Student: The target is the UPF0102 protein XPR_3720 from Xanthomonas arboricola pv. pruni, or possibly one domain of it.

Target sequence: MPAARQQRGAAVEAAARALLEQAGLRLVVGNANYRGGELDLVMRDGQALVFVEVRYRRDNRFGGGAASVDARKRRKLVLAAQLFLAHHPALATLPCRFDVVEASGEPPVLNWIRDAFRADDC

Starting nanobody, numbered sequentially along its chain: QVQLQESGGGLVQPGGSLRLSCAASGDFSRIALMGWYRQSPGKQRELVATILSANKPLHVYSVKGRFTISRENAKNAWYLQMNSLKPEDTGVYYCHAKDRGFYNSWGQGTQVTVSS

This is the structural model for those sequences.
């Protein structure tokens, strides 16, 4: 049911935000929505702008990479980031990167993958 | 990487017009965001105008209807048309691009001086 999934998603996102804030990042905005894509967390890491995708995964039984965000999702994230920058021109000249926080198991264990993909790797 | 070169600056009387050009070398299709910034003496660099190069152009930020940003894909260039210039528009004007890899490129700047 969507309600239980939404509660888990919100809790995982809050935990991911807390992890990142403990590491010294500062929140710019959460849950920025645009046509064609959304950004879970937009953070500042010093002078860098960090777009963070938060994912919940059950145990990875195929041994795949922890940071595997497929190309379609990566393209949507890049488009959403471009739209974010166009709506926030004061931030548009900052260096940018894309991070992933994966949560797995119950209770969730978080794995933060810095610079998980480049925007031009889609 | 994209390299940027401004042109079109100079000395102009109040009320005059100038058209700045930014020529991009390299693959113009890789530019995701393009804009113009200016820096007056003793002040911080400020946004003048921006345009999204992708499928959805955004509203141009302009100086109260006097400046207009435009792009010309065939020439790998974008422009700042500056009309009704005032002394407070004096400064160094920089073009800026952010590519699809989110790397920033800046021109070296072109001086605009509005003075009687």

Where is the site?

Tutor: It covers the target's helical stretch from V78 to A92, the loop T93 to P95, strand residues C96 and F98, and R118 to D120. All structures and binding outcomes here come from computation, not measurement.

Student: What does F102→Y do in the nanobody's CDR3?

Tutor: It is predicted to be harmful. Neither the start nor this variant docks convincingly, so contacts cannot explain the cost of the added hydroxyl. The start remains the current lead.

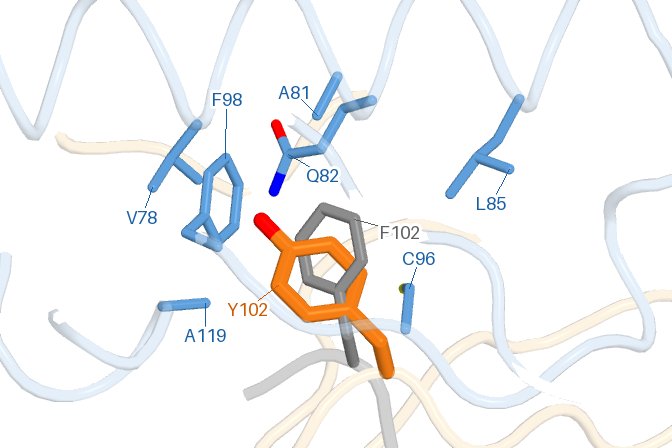
F102→Y beside target V78, A81, Q82, L85, C96, F98 and A119, with the old side chain gray, the new one orange and target residues blue. In every panel, a dashed line is a polar contact in that particular model; the discussion ignores those that don't recur across predictions.

Student: And L52→T in CDR2?

Tutor: Predicted affinity increases greatly, making this the current lead. A credible pose appears, though T52 only grazes target A86. Perhaps the smaller side chain lets the surfaces meet.

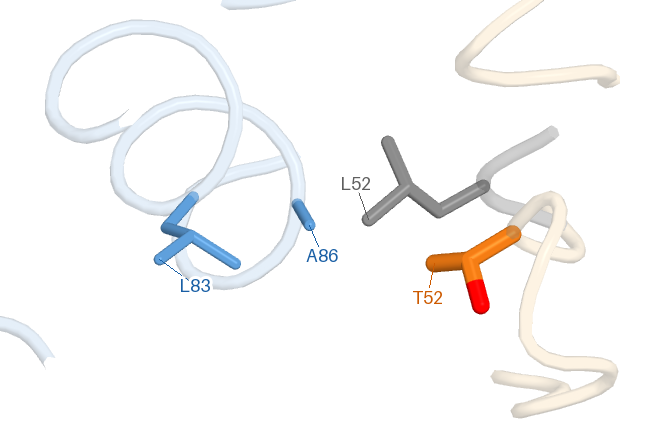
L52→T with target L83 and A86.

Student: What about L58→K, also in CDR2?

Tutor: It is predicted to boost binding and is carried forward. Lysine rests against target P89 as leucine did, and binder T50 now joins it. Lysine's hydrocarbon stem may preserve the packing while its charged tip suits the solvent.

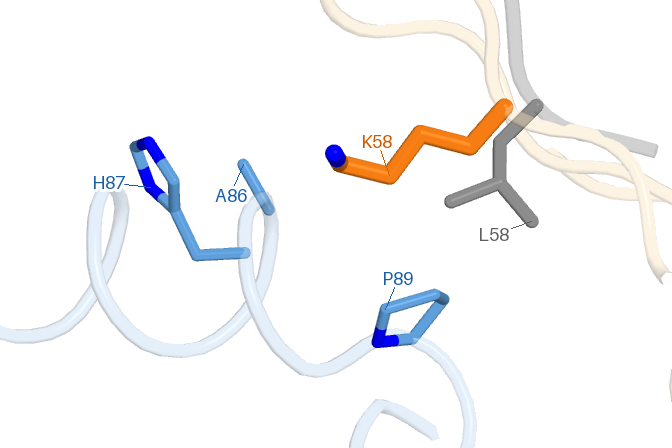
L58→K with target A86, H87 and P89.

Student: Suppose we combine A32→E in CDR1 with F102→K and Y103→D in CDR3.

Tutor: That is a far poorer predicted binder, with no reliable pose. In the current lead, A32 brushes target Q82, Y103 brushes target R118 and D120, and F102 nestles among target V78, A81, Q82, L85, C96, F98 and A119. A charge in that largely nonpolar pocket is a plausible culprit, but the three mutations cannot be separated.

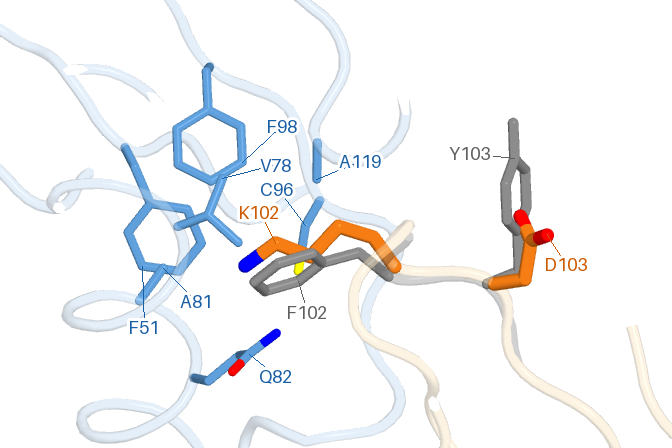
F102→K and Y103→D, overlaid on the earlier pose, with target residues including V78, A81 and F98.

Student: How does K98→M in CDR3 fare?

Tutor: It is predicted to diminish binding sharply, and the docking becomes uncertain. The lysine lies against target L85 and A92 and hydrogen-bonds to the backbone of A92 and L94. Methionine has similar reach but cannot donate those bonds, which probably explains the loss.

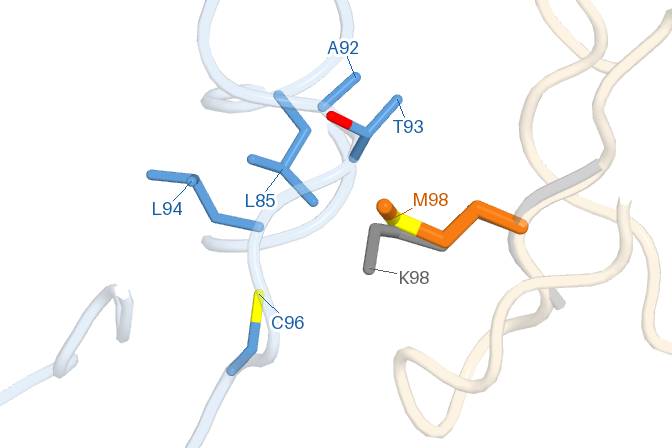
K98→M, overlaid on the earlier pose, with target L85, A92, T93, L94 and C96.

Student: And L33→R in CDR1?

Tutor: Predicted affinity decreases steeply, and no dependable pose remains. Leucine sits against target L85, a greasy contact that likely suits a long, charged arginine poorly.

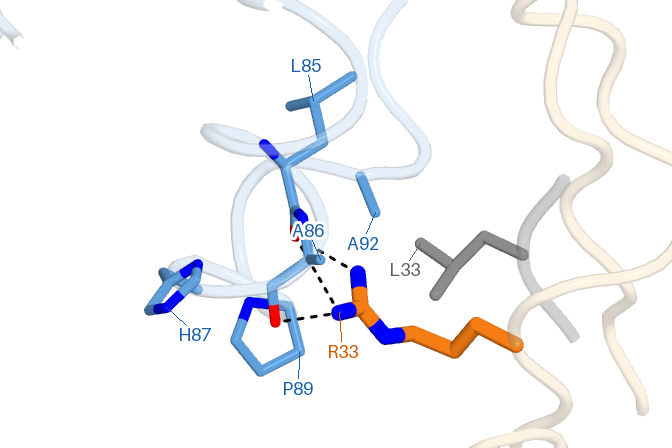
L33→R with target L85, A86, H87, P89 and A92.

Student: What happens with F102→I?

Tutor: It is predicted to be harmful. Isoleucine keeps much of the pocket but loses target V78 and A81. The pose shifts: binder Y103 gains target A119, but Y37 leaves target T93, and L47 and T50 leave target P89. Branching near the backbone may make isoleucine an awkward fit.

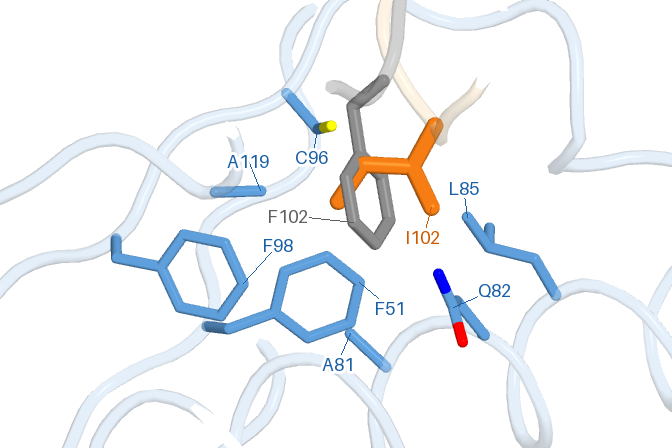
F102→I with target residues including A81, L85, C96 and F98.

Student: What about N104→K in CDR3?

Tutor: This variant is a much poorer predicted binder and finds no settled pose. Asparagine touches target T93 and hydrogen-bonds to its backbone. Lysine is probably too long to reproduce that geometry.

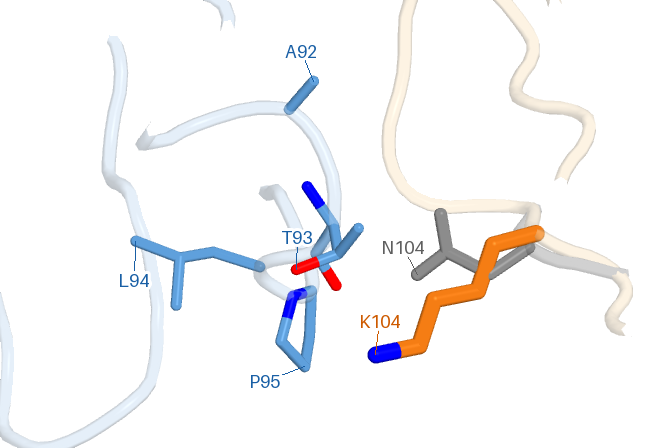
N104→K, overlaid on the earlier pose, with target A92, T93, L94 and P95.

Student: Take K58→T, K98→R and R100→F together.

Tutor: They are predicted to diminish binding greatly. T58 loses target P89, and R98 trades lysine's bonds to target A92 and L94 for bonds to Q82. CDR3 position 100 touches the target only lightly either way. As the nanobody shifts, its L33 gains target Q82 and its Y37 moves from target T93 to A86 and P89, while its L47 and T50 lose P89. The new contacts apparently fail to compensate, though no single mutation can be blamed.

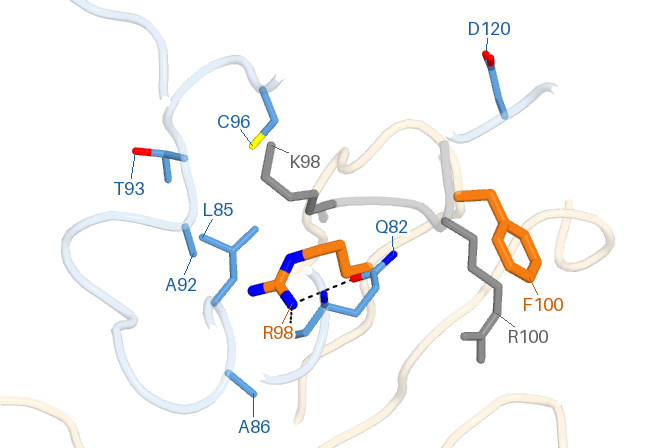
K98→R and R100→F with target residues including Q82, L85, A92 and D120.

Student: And A32→L and L33→I, with G101→S in CDR3?

Tutor: Predicted affinity increases, and all three enter the current lead. L32 now presses against target Q82, and I33 reaches target A92 as well as L85. S101, like glycine, only skims target A119 and D120. Binder K98 loses target L85, but the R100 backbone gains a hydrogen bond to target Q82, and Y103 gains one to target D120. Fuller CDR1 packing may help, though the credit belongs to the set.

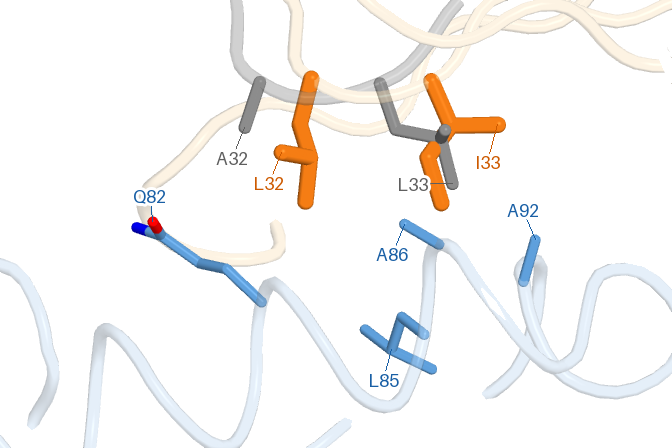
L33→I and A32→L with target Q82, L85, A86 and A92.

Student: What does Y103→R do?

Tutor: It is predicted to be harmless, with no clear gain, so tyrosine stays. Hydrogen bonds to target R118 and D120 give way to a salt bridge with D120, seemingly an even trade.

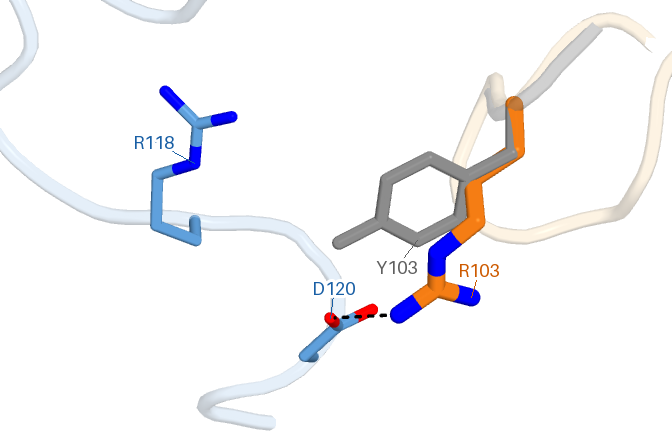
Y103→R with target R118 and D120.

Student: How about T50→D in CDR2?

Tutor: That is predicted to be very harmful, leaving no trustworthy pose. Threonine lies against target P89, where aspartate would probably have to shed water with no partner for its charge.

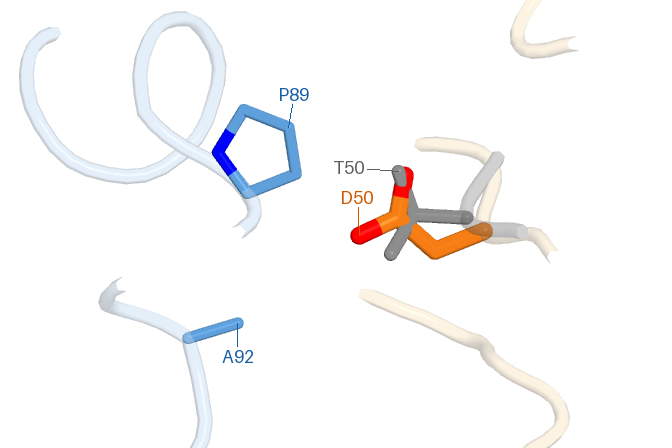
T50→D with target P89 and A92.

Student: What comes of K58→G, R100→Q and F102→M?

Tutor: Predicted affinity decreases greatly. G58 loses target P89, and Q100 loses the backbone hydrogen bond to target Q82. M102 keeps only target A81, Q82 and L85 of the pocket. Binder K98 regains target L85, but several contacts weaken at once, and their shares of the loss are unknown.

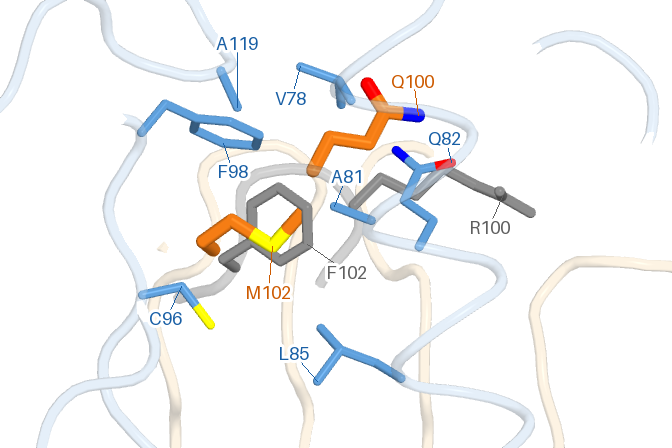
F102→M and R100→Q with target residues including V78, Q82, L85 and F98.

Student: And L32→F?

Tutor: Predicted affinity is essentially unchanged, so leucine stays. The ring adds target L85 to the Q82 contact, and binder R100 gains a hydrogen bond to target Q82. Extra contacts evidently need not improve the prediction.

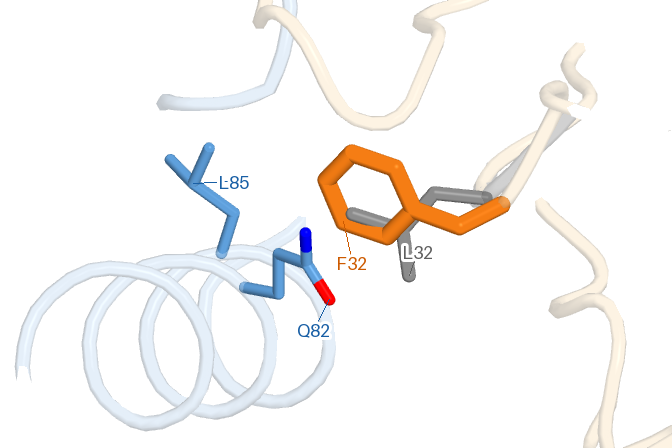
L32→F with target Q82 and L85.

Student: What about F102→L?

Tutor: It is predicted to be harmless, though the current lead keeps phenylalanine. Leucine gives up target V78, A81 and A119 but holds Q82, L85, C96 and F98, so an aromatic ring seems optional. It may fit better than isoleucine, but that mutation was made in an earlier lead.

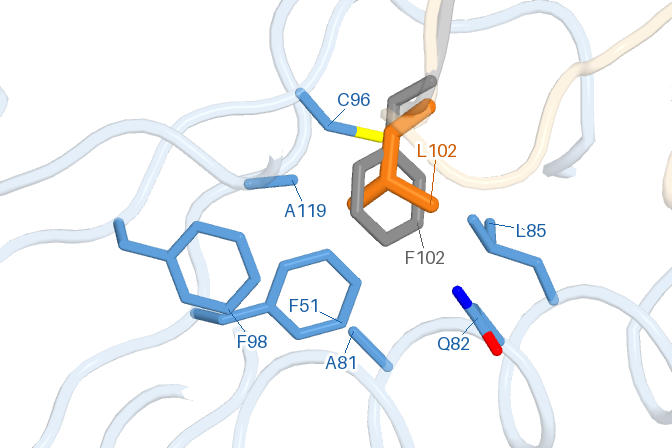
F102→L with target residues including Q82, L85, C96 and F98.

Student: Suppose we combine L32→A, S101→E and F102→M.

Tutor: The result is a far poorer predicted binder. A32 still meets target Q82, while E101 lies against target D120, where like charges may repel. M102 reaches target F51 but loses V78, Q82 and A119. Binder K98 and R100 gain contacts, whereas I33, T52 and K58 lose target A92, A86 and P89 respectively. Methionine has now appeared in two poor variants, but never alone.

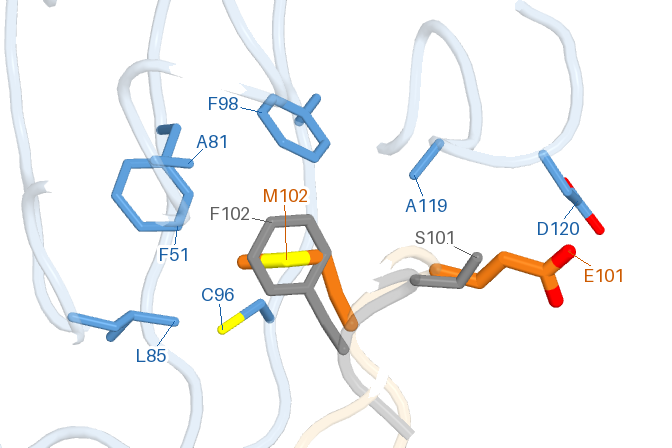
F102→M and S101→E with target residues including F51, L85, F98 and D120.

Student: And T50→I, F102→W and N104→Q?

Tutor: Together they are predicted to diminish binding severely, and no convincing pose survives. Each enlarges a side chain already in contact: at target P89, in the pocket and at target T93 respectively. Crowding is plausible, but its location is unresolved.

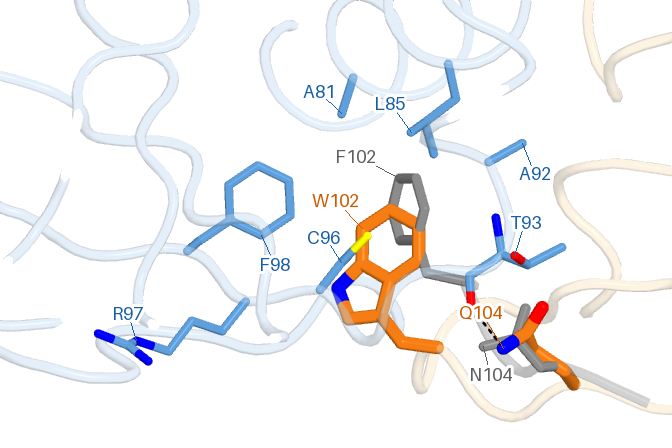
F102→W and N104→Q with target residues including L85, T93, C96 and F98.

Student: Which design comes out best overall?

Tutor: The one carrying A32→L, L33→I, L52→T, L58→K and G101→S. It is a far better predicted binder than the start, with a confidently modelled interface.

Final sequence: QVQLQESGGGLVQPGGSLRLSCAASGDFSRILIMGWYRQSPGKQRELVATITSANKPKHVYSVKGRFTISRENAKNAWYLQMNSLKPEDTGVYYCHAKDRSFYNSWGQGTQVTVSS

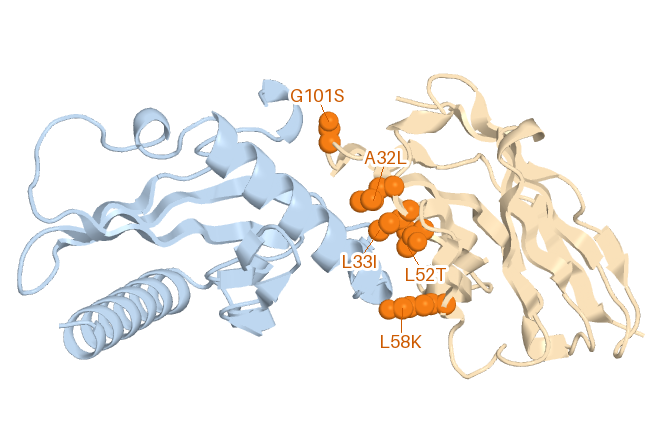
The whole final complex, with the target pale blue, the binder pale orange and side chains that differ from the start as orange spheres.

Student: So what does this target want from a binder?

Tutor: The predictions favor phenylalanine or leucine at binder position 102, in the pocket around target L85, C96 and F98. They favor K98 and N104 for hydrogen bonds to the target backbone from A92 to L94, with binder Y37, H96 and W106 resting on target T93. Binder L47, T50 and K58 cover target P89, and the small T52 sits against target A86.

In CDR1, they favor leucine or phenylalanine at 32 and an aliphatic residue at 33, against target Q82 and L85. The binder's R100 backbone bonds to target Q82, and either tyrosine or arginine at 103 can engage target D120.

On the binder, they argue against arginine at 33, aspartate at 50, leucine at 52, methionine at 98, tyrosine or isoleucine at 102, and lysine at 104. Charge at 102 and an acid at 101 also look risky, though those appear only alongside other mutations.